User: A methionine ringed by binder side chains marks this site on a GyrI-like domain-containing protein from Azospirillum.

The target sequence is: MPDVVLRDLPALRLTGFQHRGPYQQIGATFDRLMAWAGEHGLVGPQTRCFGVYYDNPRVVAPESLRAFAGLSLDSSAVPDGGAVTVDLPAGRHAVLTHKGPYAGLQATYLWFYDTWIPQSGEKPDPERPSYEEYLNNPRDLPPEEWLTHIAAPLR

The starting 94-residue minibinder is: SEELERWERELRELVRTEASQEDKRRWYRRLFRVMYRRYRRRRRRDDDDDDDDDDYGGMAMFMLFFQLMQAFAEFLETGDADPLFRALRRLFAQ

This is the structural model for those sequences.
């Protein structure tokens, strides 16, 4: 079970591509992001990589789910290729660290919303999206050692 | 693999000769094009499987390419190629 830390996170500006459809298919949208970022040479040593999830898959039909695959870029100019910029508002979040393959993320979210939230006295904020930061360890660790920060918005 | 060894040998040469930024970028674009095309062919063949790990495998492969991009950016900025050698080996291990 991951530790949950409460944080006031800053606003975040991301550049990338919108995803519509089952969240399990977001890898295709990240493929598009990868090709675009590679083509334009946009990734620097400090570039951060995020997935943003606007809808609750337990209540929204899979074909209607909205997400965003994006990078934190320093430039205000967006090269051609269909990429857009989104702004995520600052605010209070529960921050979790998921360790392991991305296939395990669903179990982490189920534990968080079904176990941690009811016991915590906290309430999810439906007006802000959840987002994940995919941490890039400098030692090229195997997938079971990969870290993902989950930022879940709280009221 | 013989292919990995060829890419590593070319990278060592860029390091040894203190290659220009343009030469480093030319090498990297060629590497990225080859590896990304290969990845896309494999992904198309595997999309029909019921192992949803292909969608999460797509995320895993994206992160390996993202690591490669960051390692290359570090090489351009600092001249340190060690992260790039490691990223290459991880990519070829897939």
């Amino acid at each position: 079970m991951p530790d949950v830390v409460l944080r006031d996170l800053p606003a975040l500006r991301l550049t990338g591509f919108q995803h519509r459809g089952p969240y399990q298919q977001i890898g295709a949208t990240f493929d598009r992001l990868m090709a675009w970022a590679g083509e334009h040479g946009l990734v620097g040593p400090q570039t951060r990589c995020f997935g943003v999830y606007y809808d609750n898959p337990r209540v929204v039909a899979p074909e209607s789910l909205r997400a965003f695959a994006g990078l934190s870029l320093d430039s205000s100019a967006v090269p051609d290729g269909g990429a857009v910029t989104v702004d995520l508002p600052a605010g209070r979040h529960a921050v979790l660290t998921h360790k392991g393959p991305y296939a395990g993320l669903q179990a982490t979210y189920l534990w968080f919303y079904d176990t941690w939230i009811p016991q915590s006295g906290e309430k999810p904020d439906p007006e802000r999206p959840s987002y994940e930061e995919y941490l890039n360890n400098p030692r090229d660790l195997p997938p079971e050692e990969w870290l993902t920060h989950i930022a879940a918005p709280l009221r | 693999s013989e292919e990995l060894e060829r890419w590593e040998r070319e990278l060592r040469e860029l390091v040894r000769t203190e290659a220009s930024q343009e030469d480093k970028r030319r090498w990297y674009r060629r590497l990225f094009r080859v590896m990304y095309r290969r990845y896309r062919r494999r992904r198309r063949r595997d999309d029909d499987d019921d192992d949803d790990d292909d969608d999460y495998g797509g995320m895993a492969m994206f992160m390996l390419f993202f690591q490669l991009m960051q390692a290359f950016a570090e090489f351009l900025e600092t001249g340190d190629a060690d992260p790039l050698f490691r990223a290459l080996r991880r990519l070829f291990a897939q």

How do they meet?

Advisor: That methionine, the target's Met34, lies against binder helices 2 and 4, with helix 4 supplying most of the interface. All structures and outcomes here are computational predictions, not measurements.

User: The binder's Met69 touches target Met34, Ala37, Gly38 and Val43, and its Ala73 touches target Gly44 and Pro45. Does mutating methionine 69 to proline and alanine 73 to serine do anything to binding at all?

Advisor: Yes, it greatly weakens predicted binding, so the starting design remains the baseline. No reliable binding arrangement emerges. Proline probably disrupts helix 4, though the serine may contribute.

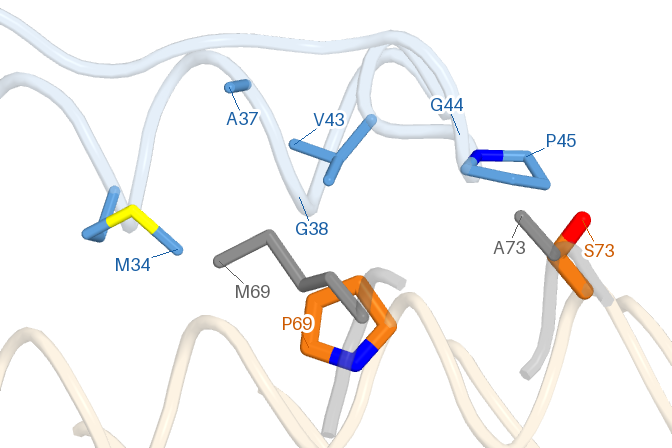
Methionine 69 to proline and alanine 73 to serine appear near target Met34, Val43 and Pro45, with old side chains gray, new ones orange and target residues blue. These views use one predicted model apiece and draw its polar contacts as dashes; a bond that most other predictions lack is treated as absent in the text.

User: Binder Met35 has no lasting contact, and binder Gly58 grazes target Asp31. With methionine 35 to leucine and glycine 58 to arginine, would binding suffer?

Advisor: No, predicted binding would actually improve, and this candidate becomes the baseline. The leucine stays off the target, while the arginine rests on target Gly27 and Ala28. Added surface and a positive charge near target Asp31 plausibly help, though neither mutation is tested alone.

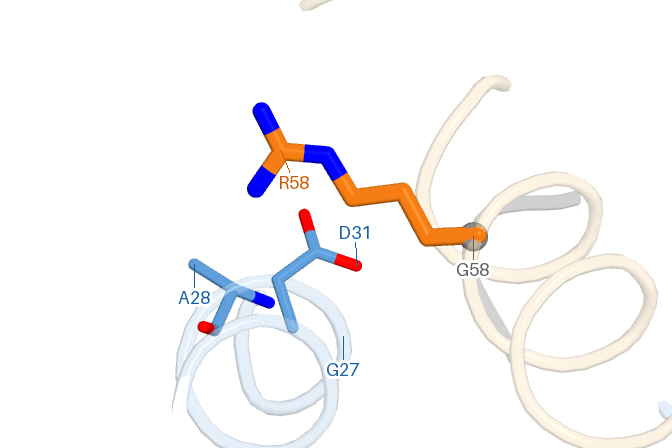
Glycine 58 to arginine is shown beside target Gly27, Ala28 and Asp31.

User: Binder Tyr56 lies against target Tyr102 and Ala103. Would tyrosine 56 to tryptophan, with alanine 73 to glutamine beside target Gly44 and Pro45, make the binder better?

Advisor: Probably not; it looks far worse in the model, and both are dropped. Each keeps its neighbors, and the tryptophan also reaches target Leu105. Either larger side chain may fit awkwardly, but the contacts don't explain so large a loss.

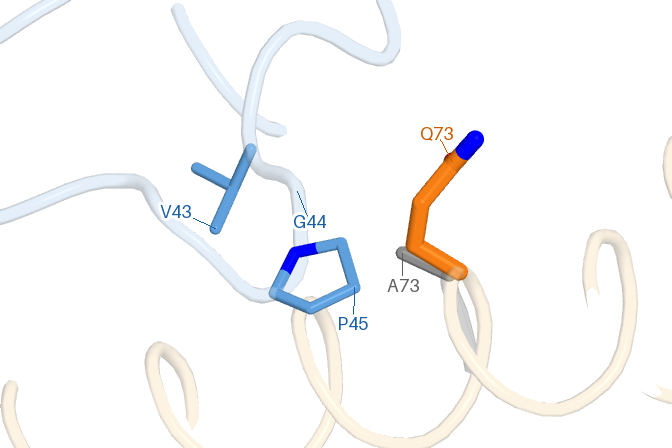
Alanine 73 to glutamine is shown with target Val43, Gly44 and Pro45.

User: Binder Gln70 touches target Val43 and hydrogen-bonds to target Asn136 and the backbone of Pro45 and Thr47. Say whether glutamine 70 to threonine hurts or helps binding.

Advisor: Neither, by prediction, so the baseline stands. The shorter threonine keeps only target Val43. The lost hydrogen bonds may be worth little more than bonds to water.

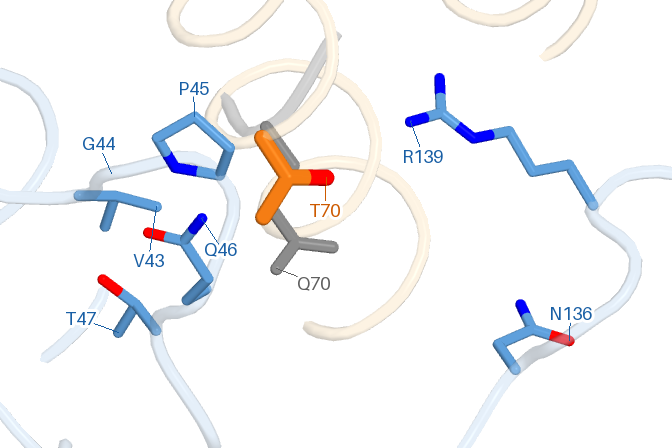
Glutamine 70 to threonine appears among target Val43, Pro45, Thr47 and Asn136.

User: Binder Tyr36 covers target Met34 and Ala35, while binder Arg86 brushes target Asp140. Do tyrosine 36 to lysine and arginine 86 to histidine strengthen binding?

Advisor: No, computed binding stays about the same, and neither is kept. Neither new residue holds a steady contact, suggesting that both positions are peripheral.

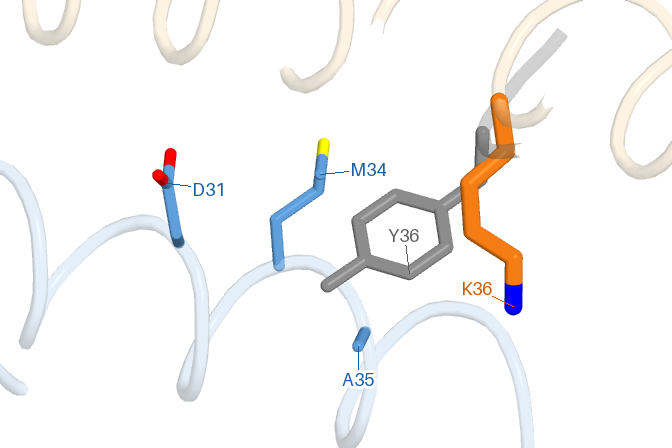
Tyrosine 36 to lysine is shown near target Asp31, Met34 and Ala35.

User: Binder Phe65 also leans on target Met34. Does phenylalanine 65 to leucine affect binding at all?

Advisor: Yes, it weakens predicted binding, so phenylalanine stays. Leucine still reaches target Met34, but binder Phe62 loses target Leu33. The larger ring may brace its neighbor within the hydrophobic cluster.

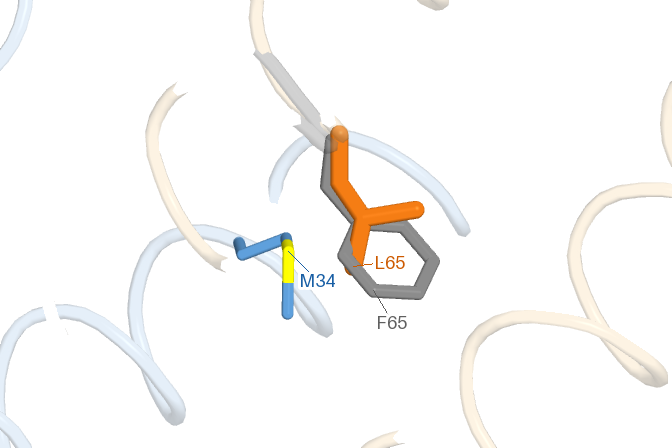
Phenylalanine 65 to leucine is shown with target Met34.

User: Binder Phe66 nestles among target Val43, Thr47, Cys49 and Leu71. With phenylalanine 66 to tryptophan, plus tyrosine 36 to methionine over target Met34 and Ala35, would binding suffer?

Advisor: Yes, it is expected to suffer, and the baseline holds. The methionine keeps the tyrosine's partners, and the tryptophan adds target Arg48. However, binder Met69 loses target Gly38, and binder Gln70 loses its hydrogen bond to target Pro45. Since position 36 seems tolerant, an oversized tryptophan is the likelier cause.

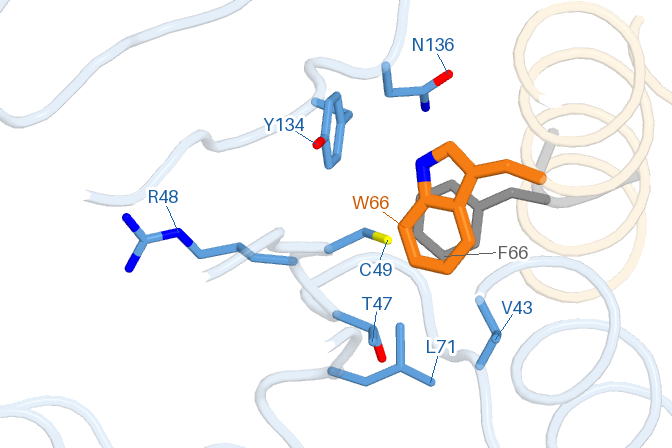
Phenylalanine 66 to tryptophan appears among target Val43, Thr47, Arg48, Cys49 and Leu71.

User: Would tyrosine 56 to glutamate, replacing the ring against target Tyr102 and Ala103, make the binder better?

Advisor: Probably, yes. Predicted binding improves, and the mutation joins the baseline. Glutamate touches target Pro101 and Tyr102 and hydrogen-bonds to the backbone of Tyr102 and Ala103. Those residues begin a target helix, where free backbone NH groups suit a carboxylate, so capping that helix likely explains the gain.

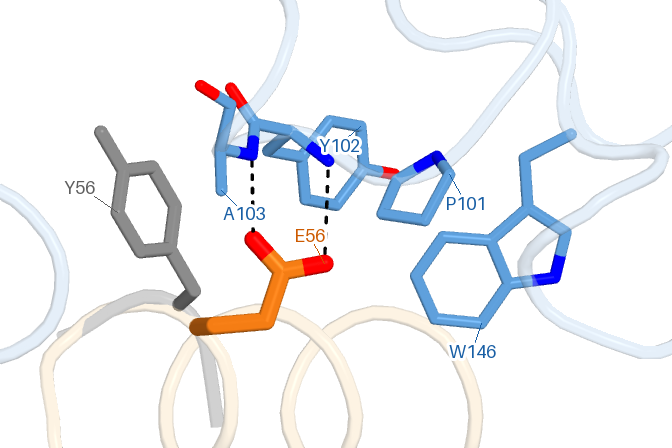
Tyrosine 56 to glutamate is shown with target Pro101, Tyr102, Ala103 and Trp146.

User: Binder Asp55 now touches target Gln24 and Gln25 and hydrogen-bonds to the target backbone at Ile26 and Gly27. Say whether aspartate 55 to valine, with tyrosine 36 to phenylalanine over target Met34 and Ala35, hurts or helps.

Advisor: Neither, in the model, so nothing carries forward. Phenylalanine preserves the tyrosine's contacts, while valine loses the hydrogen bonds and only skims the target. A new bond from binder Asp53 to target Gln25 may compensate.

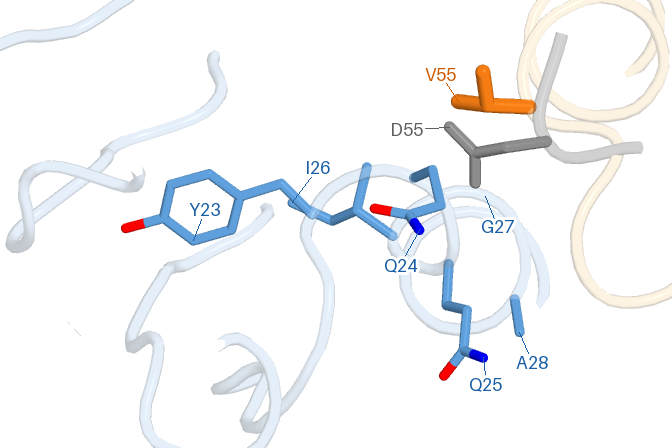
Aspartate 55 to valine appears beside target Gln24, Gln25, Ile26 and Gly27.

User: Binder Phe32 meets target Met34 and Gly38, and binder Met63 meets target Tyr102 and Tyr134. Do phenylalanine 32 to leucine and methionine 63 to threonine strengthen binding?

Advisor: No, predicted binding gets much weaker, and the candidate is set aside. Leucine loses target Met34, while threonine loses target Tyr134 but hydrogen-bonds to Tyr102. Reduced hydrophobic coverage probably outweighs that bond, although the mutations' shares can't be separated.

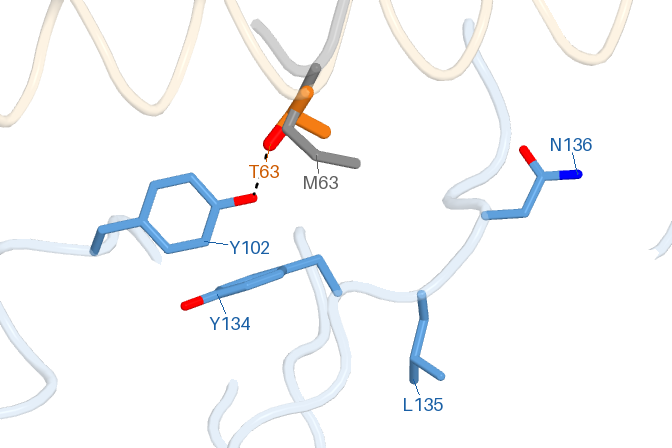
Methionine 63 to threonine is shown near target Tyr102 and Tyr134.

User: Take aspartate 55 to asparagine, beside target Gln24 through Gly27, and phenylalanine 66 to leucine, where the ring meets target Val43, Thr47, Cys49, Leu71 and Asn136. Does the pair do anything to binding?

Advisor: Yes, it strengthens computed binding, and both enter the baseline. Asparagine hydrogen-bonds to the target backbone at Tyr23, Gln24, Ile26 and Gly27, plausibly because its amide both donates and accepts. Leucine retains target Val43 and Leu71 and may make room for binder Phe62, which now also reaches Leu71. Either mutation could drive the gain.

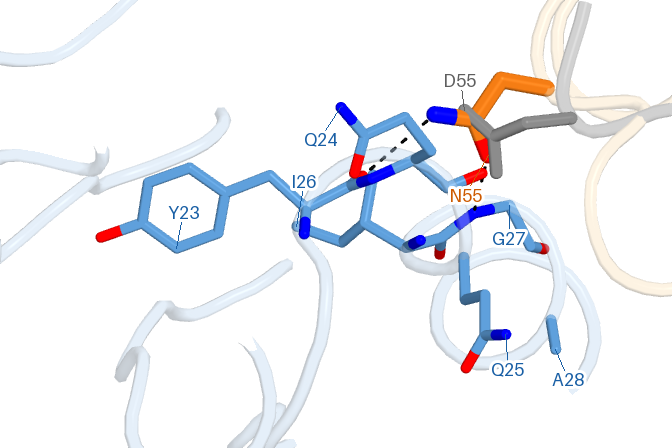
Aspartate 55 to asparagine appears with target Tyr23, Gln24, Ile26 and Gly27.

User: Binder Met59 sits among target Phe30, Tyr102 and Tyr134. With methionine 59 to leucine, plus alanine 73 to phenylalanine against target Gly44 and Pro45, would binding suffer?

Advisor: Yes, modelled binding would suffer, so neither is adopted. Both keep their partners, but binder Gln70 and Glu77 lose target Pro45. The phenylalanine may push that loop away, or branched leucine may fit the aromatic rings less well than flexible methionine.

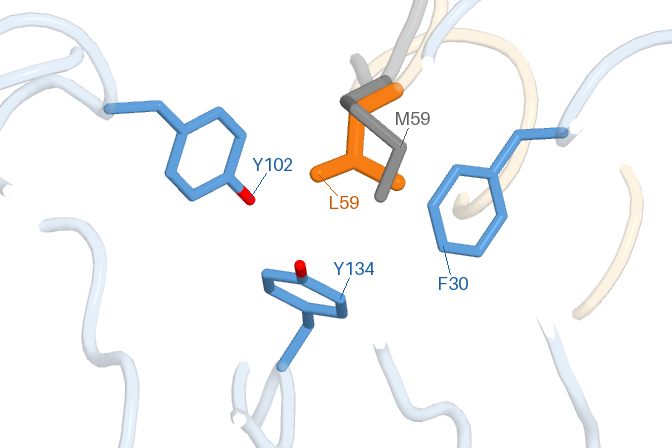
Methionine 59 to leucine is shown among target Phe30, Tyr102 and Tyr134.

User: Binder Gln67 only brushes target Asn136 and Asp140. Would glutamine 67 to glycine make the binder better?

Advisor: Probably not; predicted binding looks unchanged, and glutamine stays. Glycine has no lasting contact, but there was apparently little to lose.

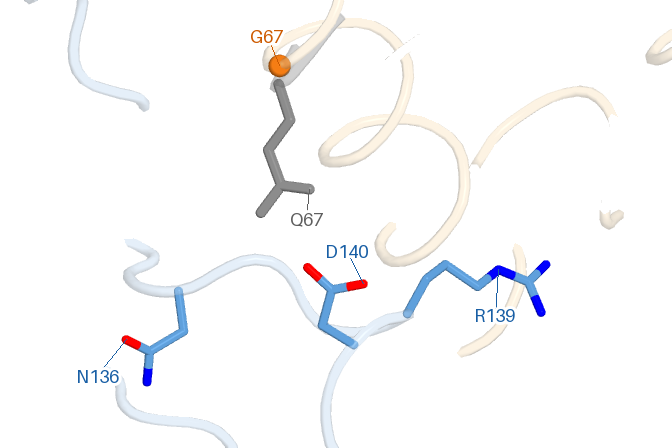
Glutamine 67 to glycine appears near target Asn136, Arg139 and Asp140.

User: Binder Val34 has no regular target partner. Say whether valine 34 to histidine, together with that same glutamine 67 to glycine, hurts or helps.

Advisor: Neither, as computed, so the baseline remains. Histidine stays off the target, and glycine grazes target Arg139. Binder Asn55 loses its bond to target Tyr23, suggesting that this bond is dispensable.

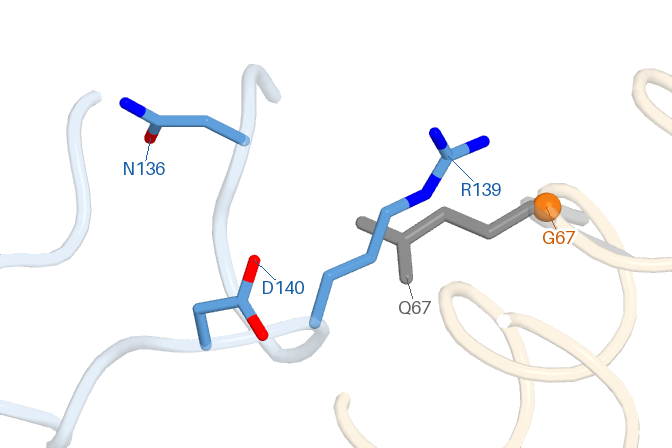
Glutamine 67 to glycine is shown in this candidate with target Asn136, Arg139 and Asp140.

User: Binder Arg90 forms a salt bridge with target Asp140. Does arginine 90 to alanine strengthen binding?

Advisor: No, predicted binding stays about the same, and arginine is retained. Alanine loses the contact entirely. A salt bridge at the rim probably adds little because water competes for both charges.

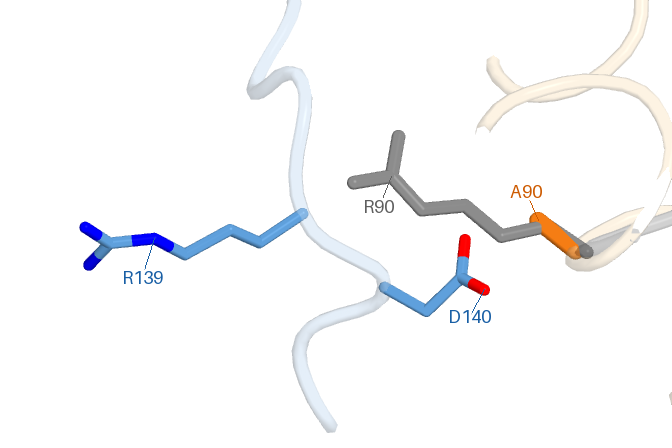
Arginine 90 to alanine is shown beside target Arg139 and Asp140.

User: Does tyrosine 36 to arginine, over target Met34 and Ala35, do anything to binding when paired with aspartate 46 to asparagine, away from the interface?

Advisor: Not really, the pair is predicted to be neutral and isn't kept. Arginine covers the same target residues, presumably with its hydrocarbon stem, and asparagine finds no steady partner.

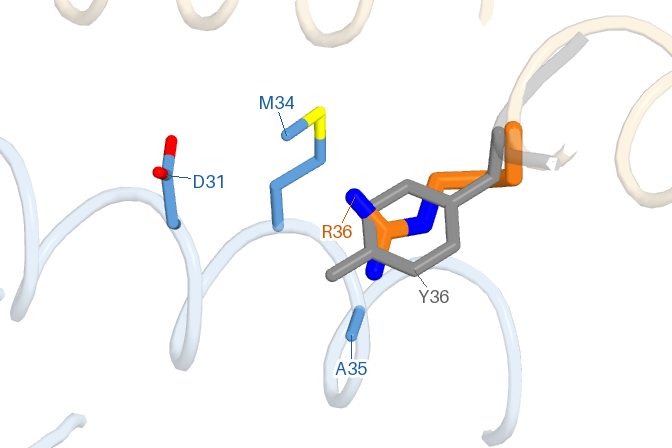
Tyrosine 36 to arginine appears with target Asp31, Met34 and Ala35.

User: Which design comes out best overall?

Advisor: The best predicted binder is: SEELERWERELRELVRTEASQEDKRRWYRRLFRVLYRRYRRRRRRDDDDDDDDDNEGRMAMFMLFLQLMQAFAEFLETGDADPLFRALRRLFAQ

It carries methionine 35 to leucine, aspartate 55 to asparagine, tyrosine 56 to glutamate, glycine 58 to arginine and phenylalanine 66 to leucine. Its predicted binding is far better than the starting design's, and its interface is modelled with confidence.

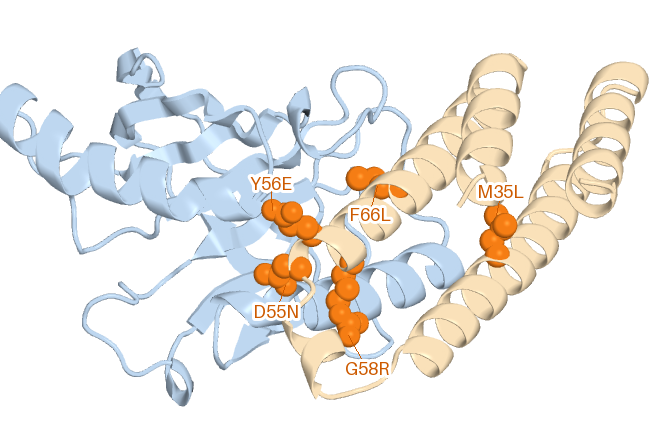
The whole final complex shows the target in pale blue and the binder in pale orange, with side chains that differ from the start as orange spheres.

User: What does this target want from a binder?

Advisor: The predictions favor a hydrophobic center. Binder Phe32, Phe62 and Phe65 surround target Met34, binder Met59 and Met63 lie against target Tyr134 and its neighbors, and binder Leu66 and Met69 cover target Val43.

Beside that center, they favor polar side chains that meet exposed backbone. Binder Glu56, at target Tyr102 and Ala103, has the clearest support because it helps on its own. Binder Asn55, along target Tyr23 to Gly27, and binder Arg58, which forms a salt bridge with target Asp31 in the final model, are supported only through paired mutations. Binder positions 36, 67, 70, 86 and 90 tolerate the substitutions tried.

The predictions argue against shrinking binder Phe65 to leucine. With less certainty, since the mutations come in pairs, they also disfavor proline within helix 4, smaller residues at binder positions 32 and 63, tryptophan at 56 or 66, leucine at 59, and anything bulkier than alanine at 73.